# Recognition of BH2164 by an antibody Fv

A lone tryptophan marked the binding site on BH2164, a protein from Bacillaceae. It lay in a helical stretch rich in acidic side chains, beside strands and loops bearing lysines and arginines.

Target sequence: MNKDFDDKVGYHISVAAHLMRNRHNDYLSTYGLTVAQTKVLSLLARKGDLSQGNLQKKLLIKGSTMNGIIESMLKRELIVKKDNARDKRQKVISLTEKGEELQAILWDNLLAFEEQLMEGFSQEEKQLFLVWIKKVIANLEKGREADGTKATK

Starting Fv: VH: QVQLVQSGAEVKKPGASVKVSCKASGYLFKFSVIHWVRQAPGQGLEWMGRISPYNGETKYAPRLQDRVTMTRDTSTSTVYMELSSLRSEDTAVYYCARDRWFFGRSVVGLQYWGQGTTVTVSS VL: DVVMTQSPLSLPVTLGQPASISCKSSQSLLNDYGQLLLNWFQQRPGQSPRRLIYKADNRSSGVPDRFSGSGSGTDFTLKISRVEAEDVGVYYCMQNLQEPFTFGQGTRLEIK

Computed backbone of the complex, before any changes:
Amino acid sequence: MNKDFDDKVGYHISVAAHLMRNRHNDYLSTYGLTVAQTKVLSLLARKGDLSQGNLQKKLLIKGSTMNGIIESMLKRELIVKKDNARDKRQKVISLTEKGEELQAILWDNLLAFEEQLMEGFSQEEKQLFLVWIKKVIANLEKGREADGTKATK
Amino acid sequence: QVQLVQSGAEVKKPGASVKVSCKASGYLFKFSVIHWVRQAPGQGLEWMGRISPYNGETKYAPRLQDRVTMTRDTSTSTVYMELSSLRSEDTAVYYCARDRWFFGRSVVGLQYWGQGTTVTVSS
Amino acid sequence: DVVMTQSPLSLPVTLGQPASISCKSSQSLLNDYGQLLLNWFQQRPGQSPRRLIYKADNRSSGVPDRFSGSGSGTDFTLKISRVEAEDVGVYYCMQNLQEPFTFGQGTRLEIK
């Protein structure tokens, strides 16, 4: 099948990521959601009520793109704008009940998918796999910082 | 859809135990948090505790922790609440209610409620 | 434990008129995420409680827009803009900031 790459960790990570992305996109399409909208739902569920500026910063996207995502989600009644409880001069984005229910469904499906993904693994094997994958990620992040420093000029 | 169906009414004598069931449907059972709340006749609502069907972790109200036990059966999507050493003041309607936690915290509160189970403790 | 205090405990209201119920907590219900963890429930005679409001001012799905919640820190209000006959029942506030979750004493709404 891939005789030249079968023993390369990076190849298999890339294949797994591709298959997972396709399954995720197919699943999201049944709810009429984009990946961007799903990331907004997830951030609001994890971080609580956030300003639009903070959402844009955390998503690392352009303001015009953020505006479009927010407008679409407001129309779908997945979010509302309301006063920041800590500073009523500021507006924050908050999940509606419809948005929270949709995020709960997506989260439950993610956890079910995690179980399917790890089928046949012992608890010890799963824990070890997590350690190794996180180490790979750390190595990639270290290289990116080094390249970014060199490219500053 | 989410639906919580509880077992039927119970009449018990002081000193006995009662076990009330709450069967959940319309969601991934092990990813919801089920709370128990009781209401004595003519009285307000009292939180008794909760169980996470995901890992079986429990937390009980301090007033009841010596007498209450909550368990789950994931194969039947059912949660149980058992209250032992019953007294007349335990006469109440017992409700199960569903909560959705995000990253270890309750945000939506007690969104869905069962129909209630009347437990009567009489000598 | 967080103490929740409702007032009034009895609220007779003329049909079609507004109603207002107060709930005060013994400590702030603001979590680290900027959310006020205060809920309002309606319990009609002979029925299970029904959640009306969560996060202080978010209306539950299917709840009429004549119901609204507001508040900050420790002081919260449930308002009904025009009371209807079906609104008769007992209203409870509840905090879900920390366990044990605690309820107010309840406010009995009755039509005059």

Residues were numbered sequentially along each chain, without an antibody numbering scheme. Each mutant was compared with the parent sequence, meaning the best design up to that point. All structures and binding changes were computed from predicted interfaces rather than measured.

## Light-chain N58Y

Swapped into the parent sequence, light-chain N58Y greatly impaired predicted binding. The CDR-L2 asparagine had hydrogen-bonded to target K82 and the backbone of target L95. The mutant could not be placed reliably, so its contacts were unknown, though the rigid ring may have fitted poorly. The mutation was dropped.

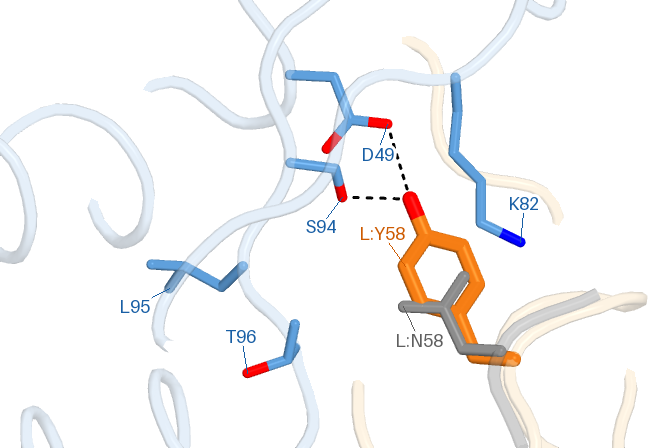
Light-chain N58Y, with the old side chain in gray, the new one in orange, and target D49, K82, S94, L95 and T96 in blue. Here and below, any dashes link polar atoms that lie close in one sampled model; the text counts only contacts that most of the models share.

## Light-chain N58L

What light-chain N58L produced was tighter predicted binding. Leucine gave up the asparagine's hydrogen bonds and rested against target V80, while the backbones of light-chain K55 and G71 gained bonds to target K82 and K88, respectively. A moderately sized aliphatic group apparently suited the nonpolar valine. The mutation was carried forward.

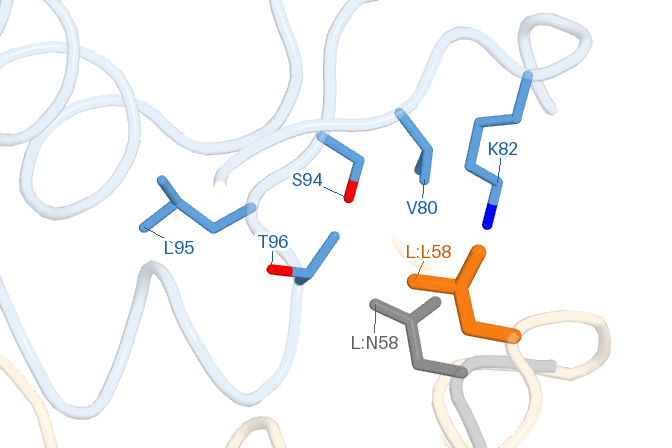
Light-chain N58L beside target V80, K82 and L95.

## Light-chain L36W

For light-chain L36W, computed affinity was similar to that of the parent sequence. Either side chain at this CDR-L1 position lay against target A85, whose methyl group probably offered little extra surface for an indole to cover. Leucine stayed.

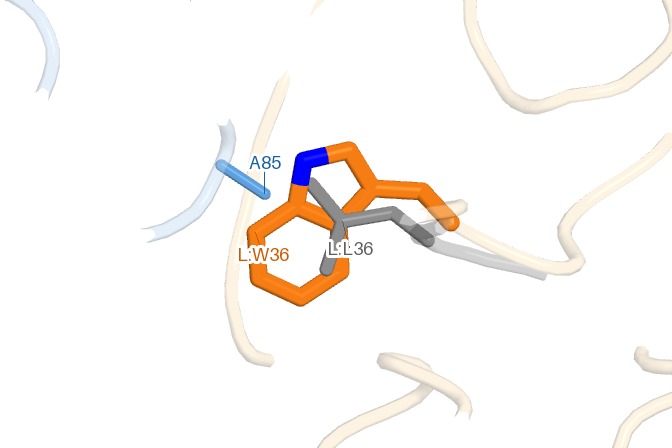
Light-chain L36W beside target A85.

## Heavy-chain F103Y

Introduced into the parent sequence, heavy-chain F103Y left predicted binding essentially unchanged. The CDR-H3 phenylalanine had touched target A45, R46 and W107. Tyrosine lost the tryptophan contact but kept the others, suggesting that either ring could serve here. Phenylalanine was retained.

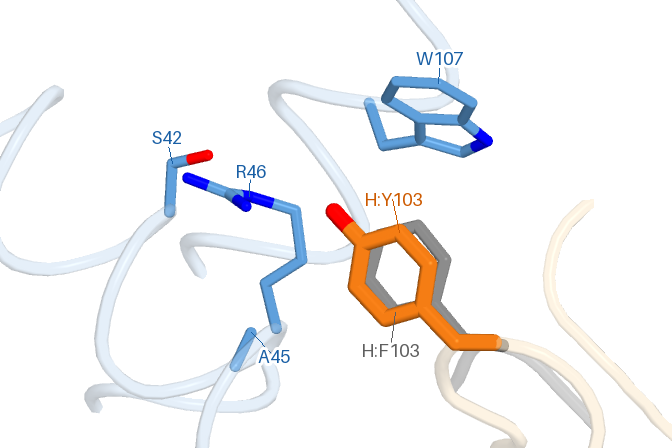
Heavy-chain F103Y with target A45, R46 and W107.

## Heavy-chain Y112N

Heavy-chain Y112N yielded much the same modelled binding. This CDR-H3 tyrosine had only grazed target E97, and asparagine found no lasting partner, so there was presumably little to lose. The mutation was not kept.

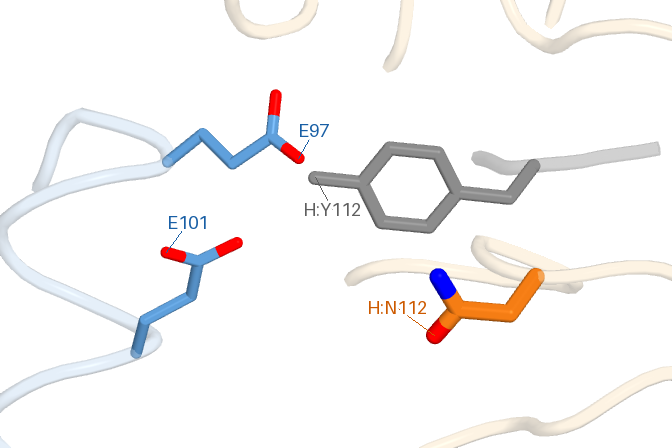
Heavy-chain Y112N near target E97 and E101.

## Heavy-chain R105Y

With heavy-chain R105Y, predicted affinity was lower than in the parent sequence. Both residues hydrogen-bonded from CDR-H3 to the backbone of target A45, so that bond did not explain the difference. Light-chain contacts with target V80, K88 and S94 disappeared, hinting that the ring had shifted the wider interface. Arginine stayed.

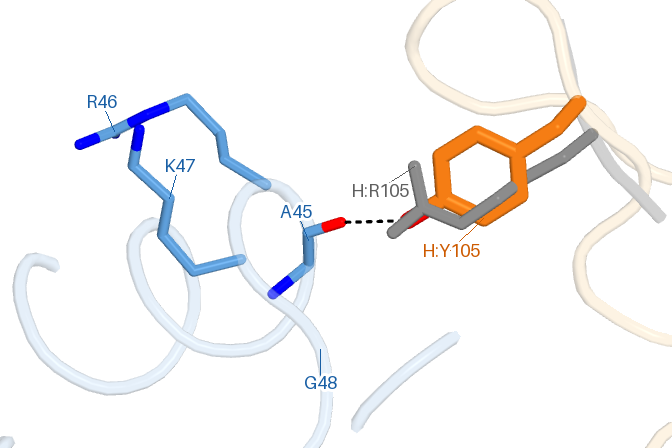
Heavy-chain R105Y with target A45, R46, K47 and G48.

## Heavy-chain Q111R

Placed in the parent sequence, heavy-chain Q111R made little difference to computed binding. A hydrogen bond from CDR-H3 to target E97 became a salt bridge, but heavy-chain R98 lost its own salt bridge to target E101. The gain and loss may have cancelled, and glutamine was retained.

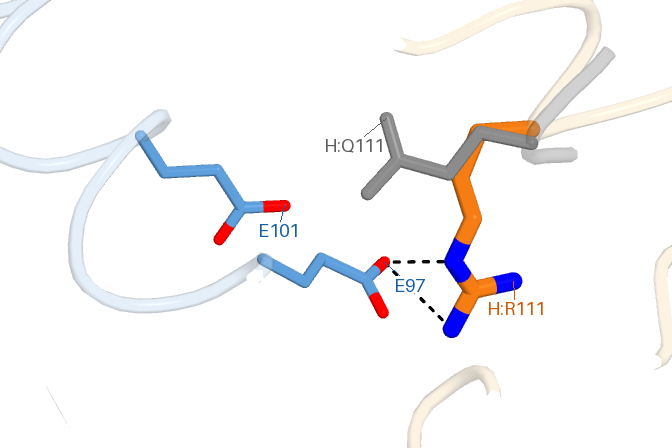
Heavy-chain Q111R beside target E97 and E101.

## Light-chain N31T

The result of light-chain N31T was weaker predicted binding. The backbone hydrogen bond to target R86 survived, leaving no local explanation, although light-chain L58 lost touch with target V80. Threonine, branched close to the backbone, may have altered the shape of CDR-L1. The mutation was discarded.

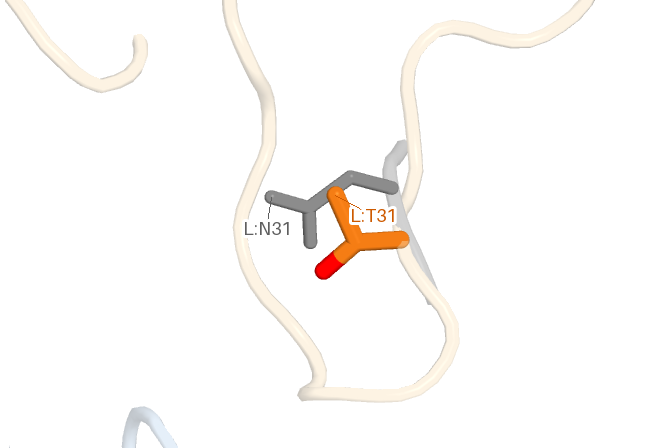
Close-up of the light-chain N31T mutation.

## Heavy-chain R105K

The heavy-chain R105K mutant had lower computed affinity than the parent sequence. Lysine preserved the charge but lost the bond to the target A45 backbone, and light-chain contacts with target D49, V80 and K82 also lapsed. Since neither lysine nor tyrosine could stand in, arginine's particular combination of reach and guanidinium chemistry seemed to matter. It was again retained.

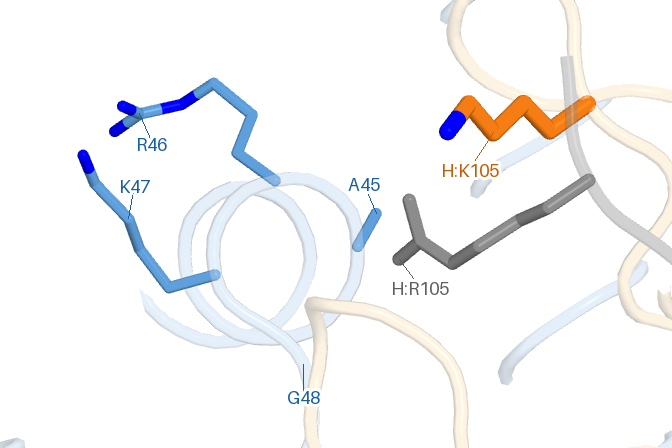
Heavy-chain R105K with target A45, R46, K47 and G48.

## Heavy-chain F102R

Substituted into the parent sequence, heavy-chain F102R strengthened predicted binding. The CDR-H3 phenylalanine had lain against target E100, Q103 and A104. Arginine still packed against target Q103 and A104 and added a hydrogen bond to the glutamine. Its aliphatic stem probably replaced part of the ring's surface, while its charged tip suited the acidic helix. The mutation was carried forward.

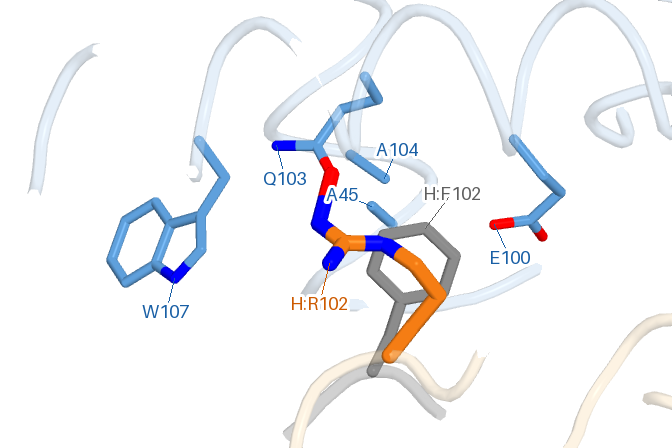
Heavy-chain F102R among target A45, E100, Q103, A104 and W107.

## Heavy-chain V107K

What heavy-chain V107K brought was weaker modelled binding. The CDR-H3 valine had just brushed target E100, and lysine made no persistent contact despite its complementary charge. Neighbouring heavy-chain V108 also lost its packing on that glutamate, suggesting a disturbed loop. Valine stayed.

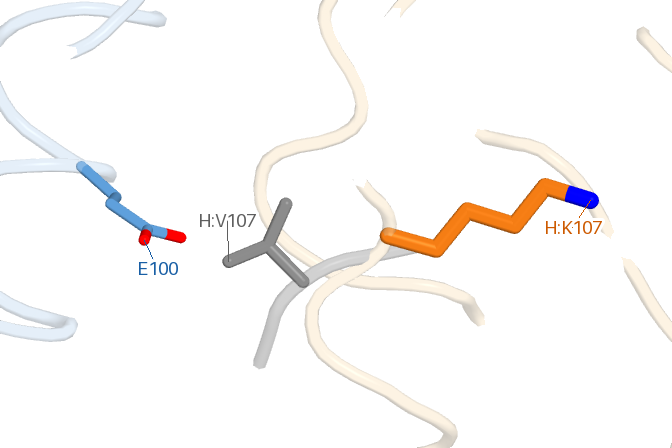
Heavy-chain V107K near target E100.

## Heavy-chain V108Y

For heavy-chain V108Y, expected affinity fell below that of the parent sequence. Tyrosine kept this CDR-H3 position's packing against target E100 and added a hydrogen bond, but light-chain K55 lost its salt bridge to the same glutamate. The larger side chain may have displaced a more valuable partner. The mutation was dropped.

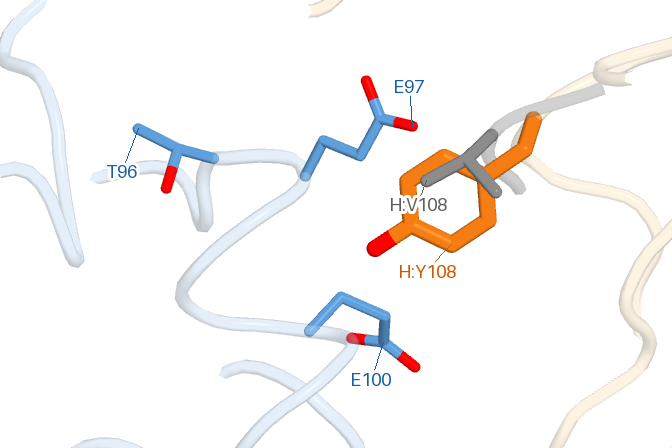
Heavy-chain V108Y with target T96, E97 and E100.

## Heavy-chain F31N

Swapped into the parent sequence, heavy-chain F31N scarcely altered predicted binding. Asparagine preserved the CDR-H1 contact with target D108 and added a hydrogen bond to it. Meanwhile heavy-chain F103 lost its packing against target A45 and W107, perhaps offsetting the gain. The mutation was not kept.

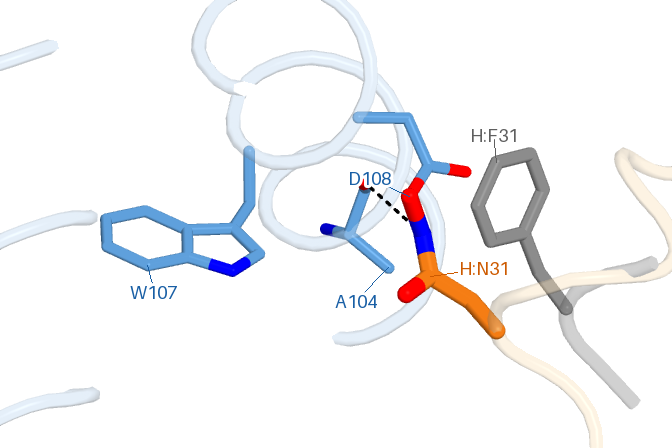
Heavy-chain F31N with target A104, W107 and D108.

## Heavy-chain R100L

Heavy-chain R100L produced tighter computed binding. The CDR-H3 arginine had formed salt bridges with target E101 and D108 while touching target A104. Leucine gave up those bridges and packed along target E100, E101 and A104. Nearby, heavy-chain F31 and R102 took over contacts with target W107 and A45, respectively, from heavy-chain F103.

Charged groups must shed water to pair, so a snug nonpolar fit around the alanine may have been worth more than the salt bridges. The mutation was carried forward.

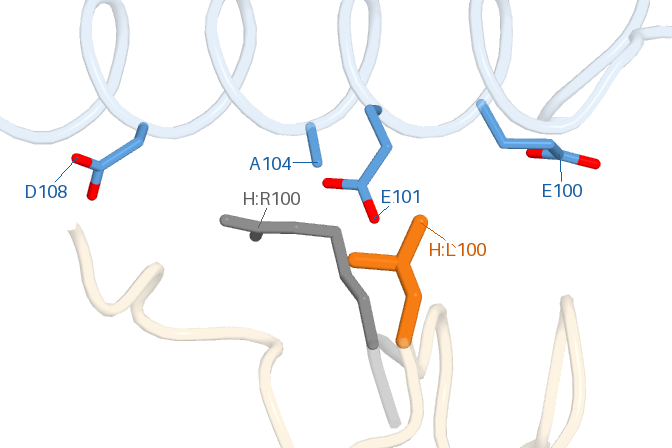
Heavy-chain R100L among target E100, E101, A104 and D108.

## Heavy-chain F29S

With heavy-chain F29S, predicted affinity was higher than in the parent sequence. Phenylalanine had made no stable contact with the target, whereas serine hydrogen-bonded to target D108. The backbone of heavy-chain K30 also bonded to that aspartate, and heavy-chain Y27 settled against target I105 and D108. Although some CDR-H3 packing was lost, removing the ring apparently let CDR-H1 fit the helix more closely. The mutation was kept.

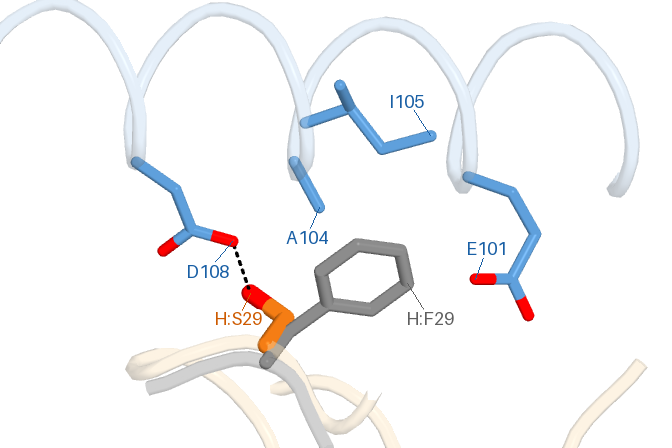
Heavy-chain F29S with target E101, A104, I105 and D108.

## Light-chain N58L with heavy-chain F29S, R100L and F102R

The best design overall combined light-chain N58L with heavy-chain F29S, R100L and F102R. Its predicted binding was far better than that of the starting Fv, and its interface was modelled with confidence.

Final Fv: VH: QVQLVQSGAEVKKPGASVKVSCKASGYLSKFSVIHWVRQAPGQGLEWMGRISPYNGETKYAPRLQDRVTMTRDTSTSTVYMELSSLRSEDTAVYYCARDLWRFGRSVVGLQYWGQGTTVTVSS VL: DVVMTQSPLSLPVTLGQPASISCKSSQSLLNDYGQLLLNWFQQRPGQSPRRLIYKADLRSSGVPDRFSGSGSGTDFTLKISRVEAEDVGVYYCMQNLQEPFTFGQGTRLEIK

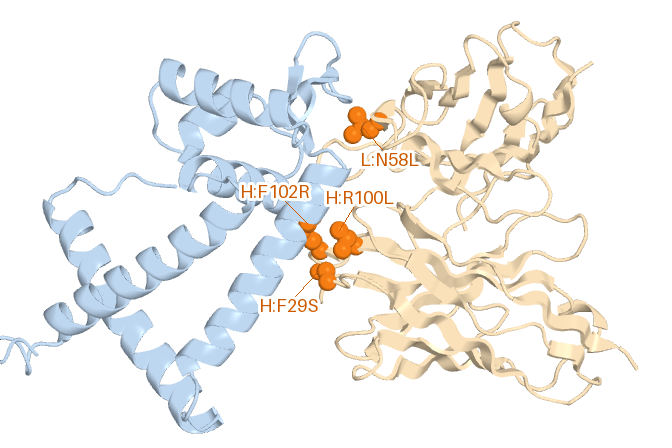
The whole final complex, with the target in pale blue, the binder in pale orange and the side chains that differ from the start as orange spheres.

## What the predictions favored

Along the target's acidic helix, the predictions favored close packing combined with well-placed polar groups. They preferred a small hydrogen-bonding residue at heavy-chain 29, facing target D108, and an aliphatic one at heavy-chain 100, over target A104. Arginine suited heavy-chain 102, where in the final complex it lay against target W107 and paired with target E100. Heavy-chain F31 and F103 also touched the tryptophan, though earlier parent sequences had tolerated asparagine and tyrosine there, respectively.

Elsewhere the preferences were arginine at heavy-chain 105 for the target A45 backbone, compact valines at heavy-chain 107 and 108, asparagine at light-chain 31, and leucine at light-chain 58 against target V80. Salt bridges from heavy-chain K30 and R98 and light-chain R51, K55 and D57 accompanied these contacts, but no mutation tested those positions directly.

The changes to avoid were tyrosine at light-chain 58 above all, tyrosine at heavy-chain 105 or 108, lysine at heavy-chain 105 or 107, and threonine at light-chain 31. Even on so acidic a surface, an extra positive charge or hydrogen bond did not ensure tighter predicted binding, and its value appeared to depend on which neighbouring contacts survived.